Biochemist: The target is a heavy-metal-associated domain-containing protein from Succinimonas, possibly just one domain of it: MRCRFRIVGIDCPLCSLALARSLSGLKELSAVKMPFLGNTVDIETGLSPEELGKLLSGVSKRLHGQVEFIPLDPGEVRPV

The starting minibinder has 93 residues: RPYVDFELIDEREFYKFIYKLDRRAGEGFSEEDYKDIIEFLEEYIKEYEEKAEEAEDEEERREYERSIRILRRIIRKIKEYYRRRFGGEYYEQ

The two are predicted to dock like this:
């Protein structure tokens, strides 16, 4: 599955870097592409949309709820 | 090795980084978080150094070397904010 997200809540450059580091540690993601200090991310994964949503929610919690992931391709991420 | 694929980094990213950092330095981040971020960026420097050595032409090599210089400036700035916030010296492992 390939998904693209807009990242909301990155108003601090250290938050952007912490996010990139957190995503880099997730073995469930087969590929992650994120422009340096950018506000989008392109993810490839074998997870279901529900599992991916849960995983990203955990990332948001580690960043103190400051970051939200908004799907750019809603047809590829099922609404829950 | 870093799994997140960054694009090439130019001087504008450095000035954007400084502008944003002066407005808001990572409140809520621990000393360990700062150290982890610095180490994370140093991994990219190492990766870009390898790519610069493998580059097929001079323009590609120069782009990687530019990214390395910018990353080093960013790390230096993060260390400055670390000292301001925690009042101590940065310790390397």
């Amino acid at each position: 599955m390939r998904c693209r997200f807009r990242i909301v809540g990155i108003d601090c450059p250290l938050c952007s870097l912490a996010l990139a580091r957190s995503l880099s540690g997730l073995k469930e993601l087969s590929a992650v592409k994120m422009p340096f200090l950018g506000n989008t991310v392109d993810i490839e994964t074998g997870l279901s949309p529900e599992e991916l949503g849960k995983l990203l929610s955990g990332v948001s919690k580690r960043l103190h709820g400051q970051v939200e992931f908004i799907p750019l391709d809603p047809g590829e991420v099922r609404p829950v | 090795r870093p799994y997140v694929d960054f694009e090439l980094i130019d001087e504008r990213e450095f000035y954007k980084f400084i502008y944003k950092l002066d407005r808001r330095a990572g409140e809520g981040f621990s000393e360990e978080d700062y150290k982890d971020i610095i180490e994370f960026l140093e991994e990219y420097i190492k990766e870009y150094e390898e790519k610069a050595e493998e580059a097929e032409d001079e323009e590609e090599r120069r782009e990687y070397e530019r990214s390395i210089r910018i990353l080093r400036r960013i790390i230096r700035k993060i260390k400055e904010y670390y000292r301001r916030r925690f009042g101590g010296e940065y310790y390397e492992q």

Where do they meet?

Structural biologist: The binder's helices cover a largely hydrophobic target surface: helical P13, L14 and L17, and loop residues F36 and L37. Its N-terminal loop runs along target V32 to M34. All structures and outcomes here are computed, and none is measured.

Biochemist: With that design as the reference, does I9K plus E13Q make the binder stick better?

Structural biologist: No, predicted binding is worse. Binder loop residue I9 rests against target F36, and lysine loses that contact, although Q13 in helix 1 engages F36 more than glutamate does. A charge may be a poor partner for this ring, but the replacements aren't separated.

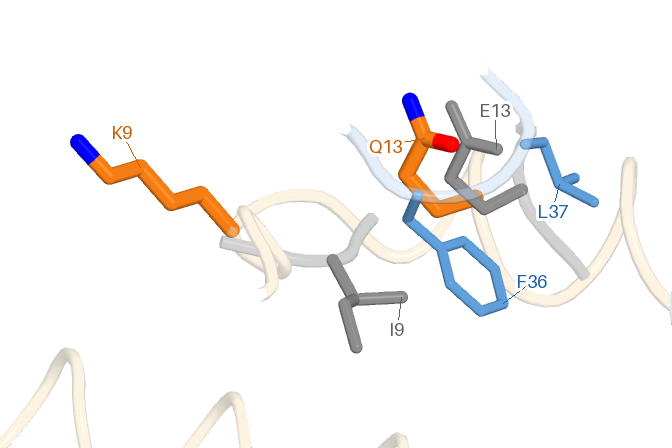
I9K and E13Q beside target F36 and L37, with old side chains gray, new ones orange and target residues blue. These views use one predicted model apiece and draw its polar contacts as dashes; the description keeps to bonds found in a majority of the models.

Biochemist: How would I9A with F29W change the interaction?

Structural biologist: It would be expected to weaken it greatly. These binder loop positions originally cover target F36 and target L14, C15 and A18, respectively. Alanine may be too small or tryptophan too bulky, but no reliable complex emerges to inspect.

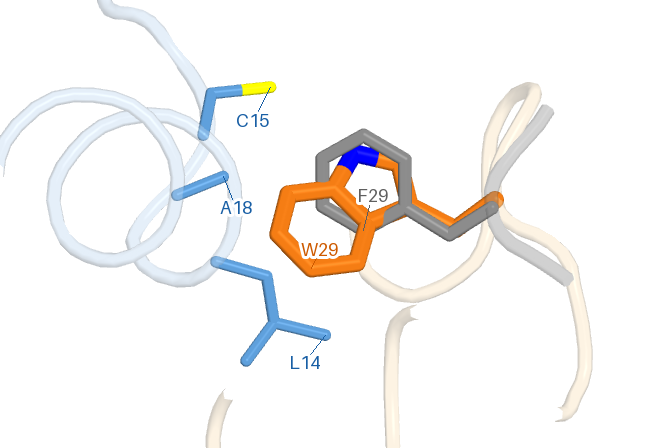
F29W laid onto the earlier pose, near target L14, C15 and A18.

Biochemist: Does F6M with L21D reduce affinity?

Structural biologist: Yes, predicted affinity decreases. In the binder's loop, methionine keeps target F36 but loses A20. In helix 1, aspartate gives up leucine's contacts with target P13 and L14, plausibly because charge suits that nonpolar patch poorly. The binder also shifts, losing a backbone hydrogen bond to target M34.

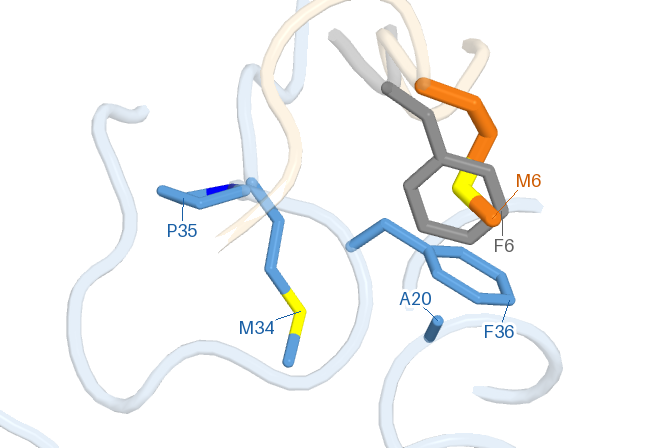
F6M with target A20, M34, P35 and F36.

Biochemist: Is binding preserved in the F6L variant?

Structural biologist: No, it's predicted to be reduced. Phenylalanine spans target A20 and F36, whereas leucine only grazes M34 and F36. The smaller side chain seems to fill this space less well here.

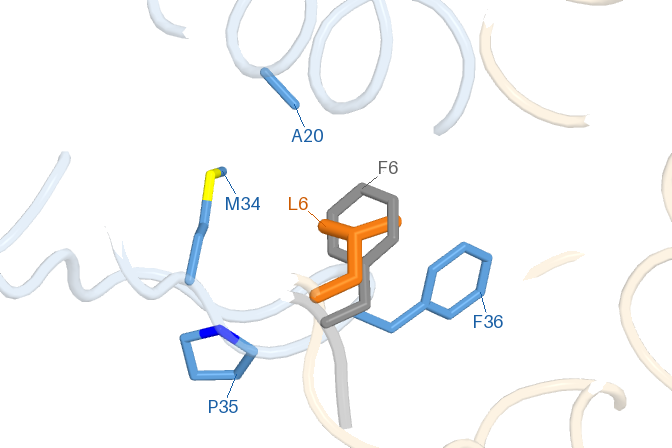
F6L with target A20, M34, P35 and F36.

Biochemist: Do K20H and G28L improve binding?

Structural biologist: No, modelled binding stays roughly where it was. Histidine in helix 1 lies against target P13 just as lysine does, and binder loop position 28 only skims the target with either residue.

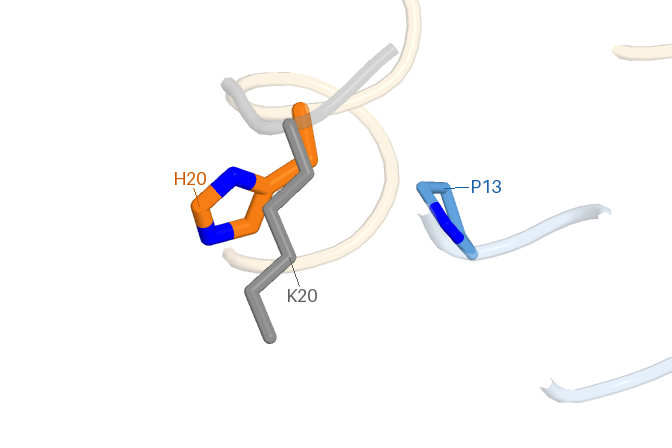
K20H beside target P13.

Biochemist: What would F6P with I37F do to the interaction?

Structural biologist: It is predicted to weaken it severely. Binder F6 touches target A20 and F36, and binder I37, in helix 2, meets target L14 and L17. Proline might distort the loop, or phenylalanine crowd the target helix, but the variant's placement is too uncertain to tell.

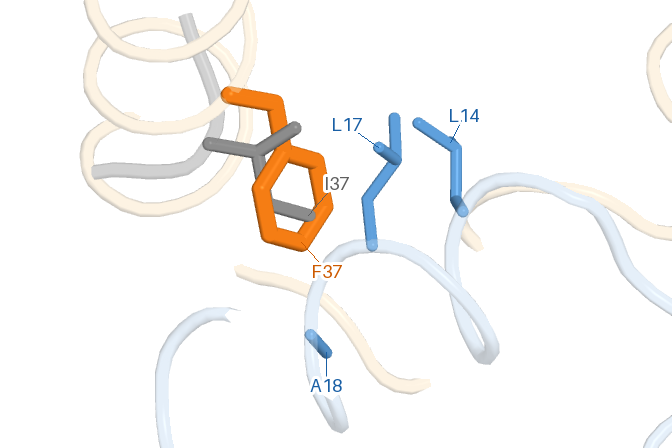
I37F with target L14, L17 and A18.

Biochemist: Does K16R lower affinity?

Structural biologist: No, computed affinity seems steady. This helix 1 lysine only brushes target L37, and arginine keeps the charge without finding a lasting contact.

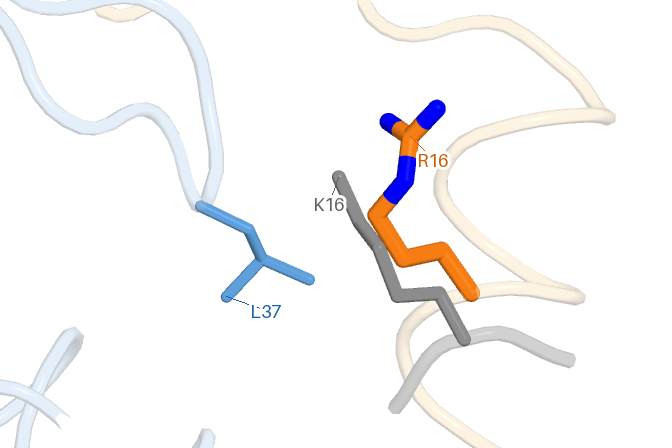
K16R near target L37.

Biochemist: Is binding preserved with P2A and L41G?

Structural biologist: No, it's expected to be greatly reduced. Alanine gives binder loop position 2 a new contact with target S24, but glycine removes the helix 2 side chain that covers target L17. Binder K20 also loses target P13, and binder L21 loses target L14. Glycine could leave a cavity and loosen the helix, though its effect isn't isolated.

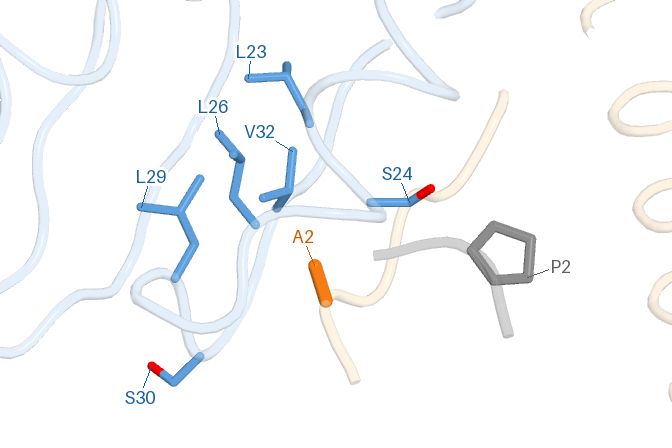
P2A, with the old binder laid onto the new pose, near target L23, S24, L26, L29, S30 and V32.

Biochemist: Does K20I make the binder hold on more tightly?

Structural biologist: No, predicted binding is far worse. Lysine lies against target P13, while isoleucine yields no trustworthy arrangement of the two proteins. Since histidine is tolerated, losing the charge is unlikely to be the whole explanation. A side chain branched close to the backbone may fit this helical position badly.

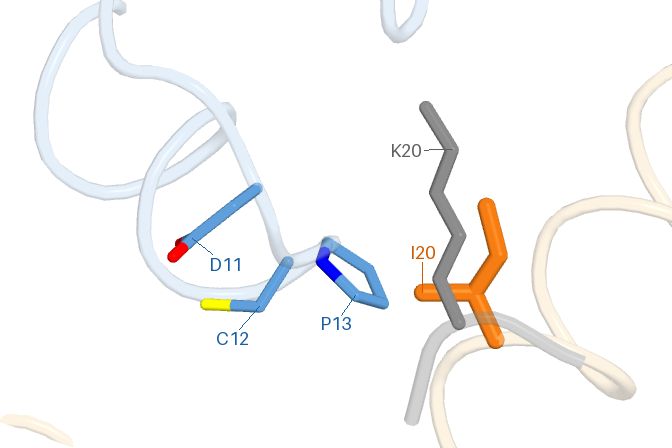
K20I with target D11, C12 and P13.

Biochemist: How would E7G with R24N affect the interaction?

Structural biologist: It would strengthen it, by the prediction, and this variant becomes the reference. Both positions are in binder loops. Position 7 has no stable target contact before or after. Arginine 24 skims target D11, C12, P13 and Q66, whereas asparagine settles against C12. The shorter side chain may fit better, or glycine may relax the loop.

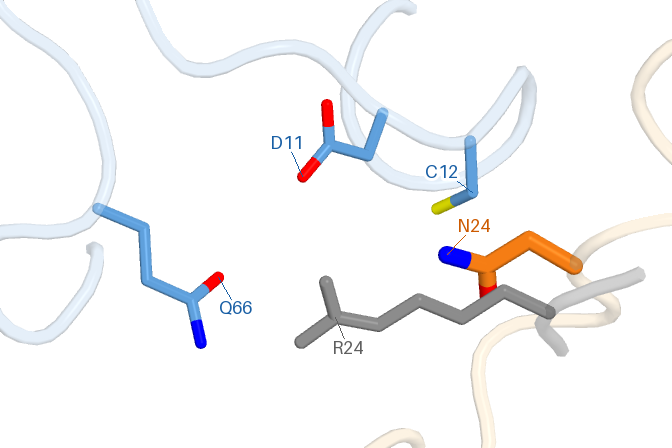
R24N with target D11, C12 and Q66.

Biochemist: On that new reference, does V4I reduce affinity?

Structural biologist: Yes, modelled affinity drops. This binder loop valine nestles among target A20, L23, S24, V32 and M34. Isoleucine loses A20 and M34, although binder F6 gains a backbone hydrogen bond to target F36. The pocket seems too snug for an extra carbon.

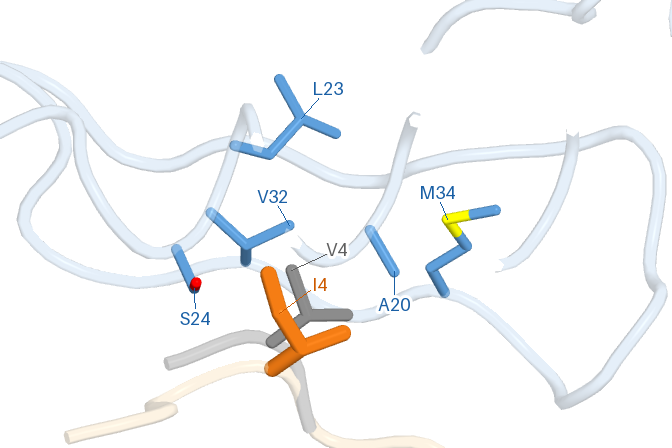
V4I among target A20, L23, S24, V32 and M34.

Biochemist: Does binding survive N24D?

Structural biologist: Yes, it's predicted to be essentially preserved. Aspartate sits against target C12 as asparagine does. The two have similar shapes, which suggests that size matters more here than neutrality.

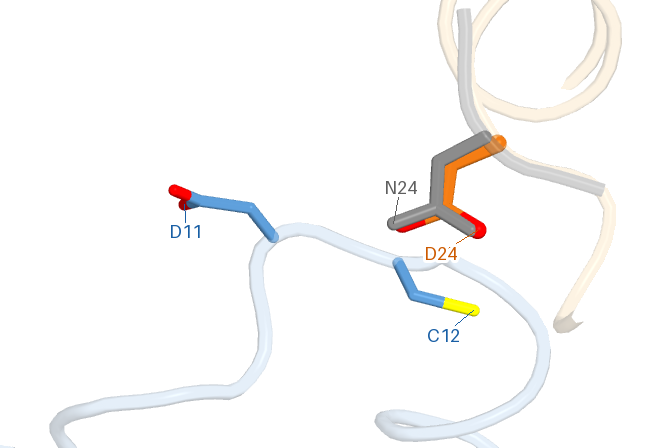
N24D beside target D11 and C12.

Biochemist: Does F40Y help the binder stick?

Structural biologist: No, expected binding is about the same. In helix 2, tyrosine keeps phenylalanine's contacts with target A20 and R21 but loses S24. The shared ring probably does the work, with no evident benefit from the hydroxyl.

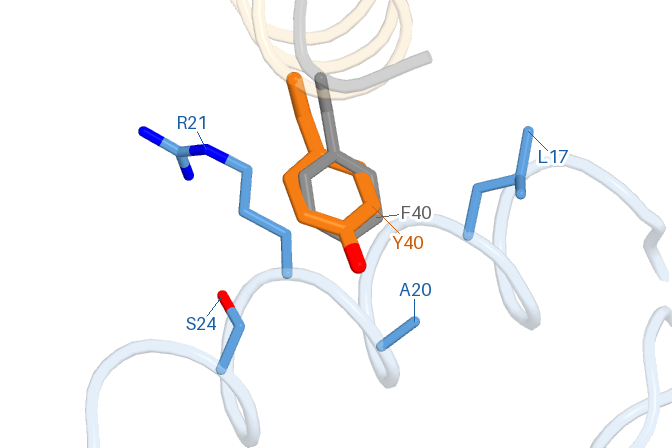
F40Y with target L17, A20, R21 and S24.

Biochemist: How would E13Q with G26A change things?

Structural biologist: Computed binding would hardly change. Glutamine keeps glutamate's contact with target F36 and adds a hydrogen bond to its backbone. Binder loop position 26 goes from grazing target C12 to resting on L14, but binder I37 trades target L14 for A18. New contacts evidently don't guarantee a net gain.

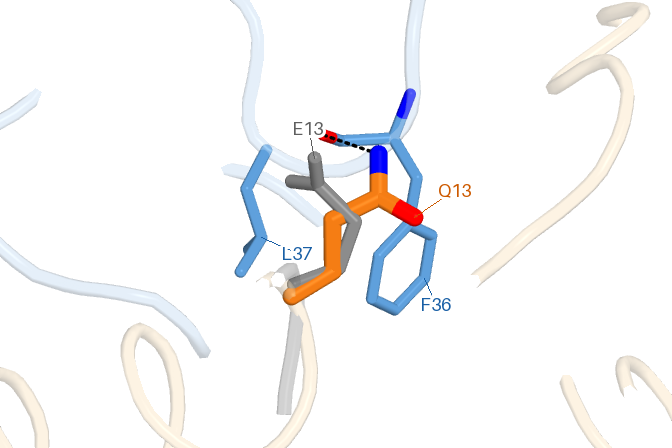
E13Q beside target F36 and L37.

Biochemist: Does R1G cost any affinity?

Structural biologist: No, predicted affinity increases, so R1G joins E7G and R24N in the reference. Neither residue at the binder's N-terminus holds a lasting target contact. Binder F6 gains the backbone hydrogen bond to target F36, but that also appears with V4I, N24D and F40Y without improvement, so the contacts don't fully explain this result.

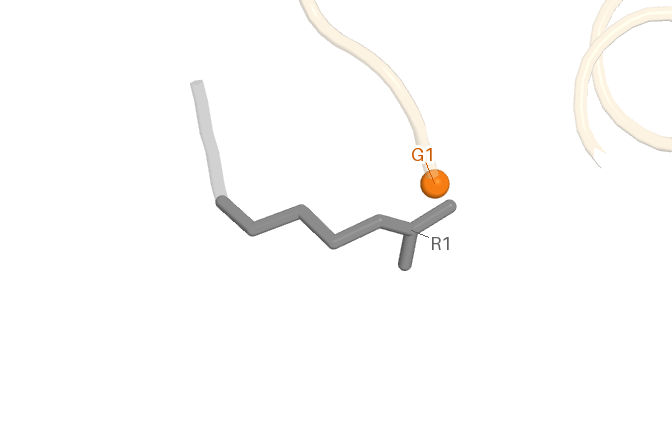
R1G, with the old binder laid onto the new pose and no target residue close enough to draw.

Biochemist: Is binding preserved with F17L and L41Y?

Structural biologist: No, it's reduced in the prediction. Leucine in binder helix 1 keeps phenylalanine's contacts with target P13 and L37. Tyrosine retains target L17, hydrogen-bonds to its backbone and reaches F36. However, binder L21 and I78 both lose target L14, and binder F6 loses its backbone bond to F36. The redistributed bulk may disturb neighbouring packing.

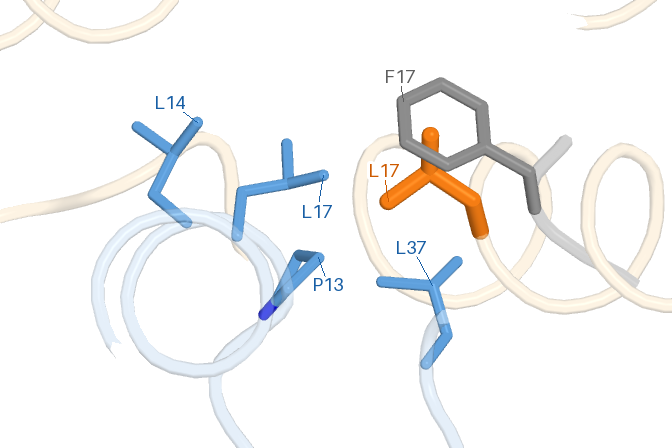
Binder F17L with target P13, L14, L17 and L37.

Biochemist: Does F6L together with E13D make the binder stick better?

Structural biologist: Yes, modelled binding improves, and both replacements enter the reference. Leucine loses target A20 but keeps the packing and backbone bond with F36, and aspartate touches F36 as glutamate does. Binder K16 now hydrogen-bonds to the backbone of target L37, while binder P2 and F17 gain target V32 and L17, respectively. Since F6L alone fares worse in the starting design, its effect probably depends on E13D or the replacements already carried forward.

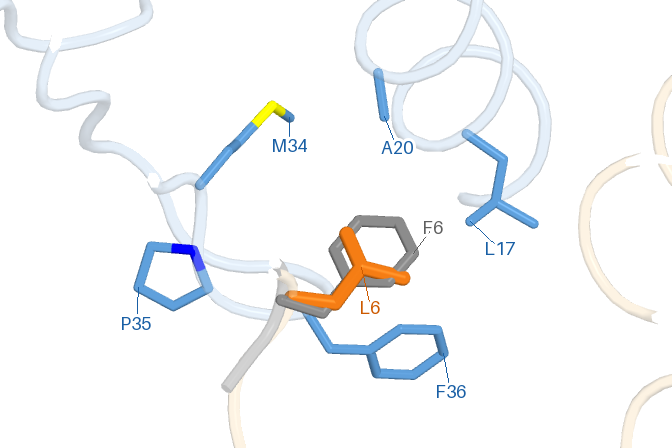
F6L with target L17, A20, M34, P35 and F36.

Biochemist: Which design is best overall?

Structural biologist: The one carrying R1G, F6L, E7G, E13D and R24N. It is predicted to bind far better than the start, with a confidently modelled interface. Its sequence is: GPYVDLGLIDERDFYKFIYKLDRNAGEGFSEEDYKDIIEFLEEYIKEYEEKAEEAEDEEERREYERSIRILRRIIRKIKEYYRRRFGGEYYEQ

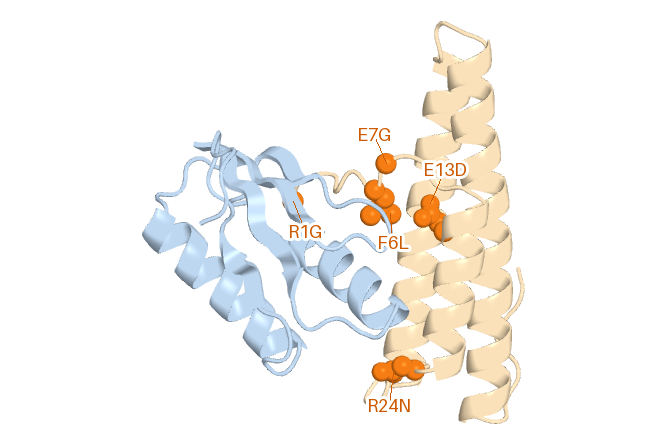
The final complex, with the target pale blue, the binder pale orange and side chains that differ from the start as orange spheres.

Biochemist: So what does this target want from a binder?

Structural biologist: The predictions favor hydrophobic cover for target P13, L14, L17 and F36, supplied by binder I9, F17, L21, F29, I37 and L41. They also favor an N-terminal loop whose backbone bonds to target V32, M34 and F36, with valine at binder position 4 and, depending on context, phenylalanine or leucine at 6. Target R21 takes a salt bridge from binder D36 and an aromatic ring at 40. A short polar residue at binder 24 suits target C12, and glycine is preferred to arginine at position 1.

They argue against isoleucine at binder positions 4 and 20. Charges at 9 or 21, proline at 6, and marked size changes in the hydrophobic cover also look unfavorable, though those warnings come from paired replacements.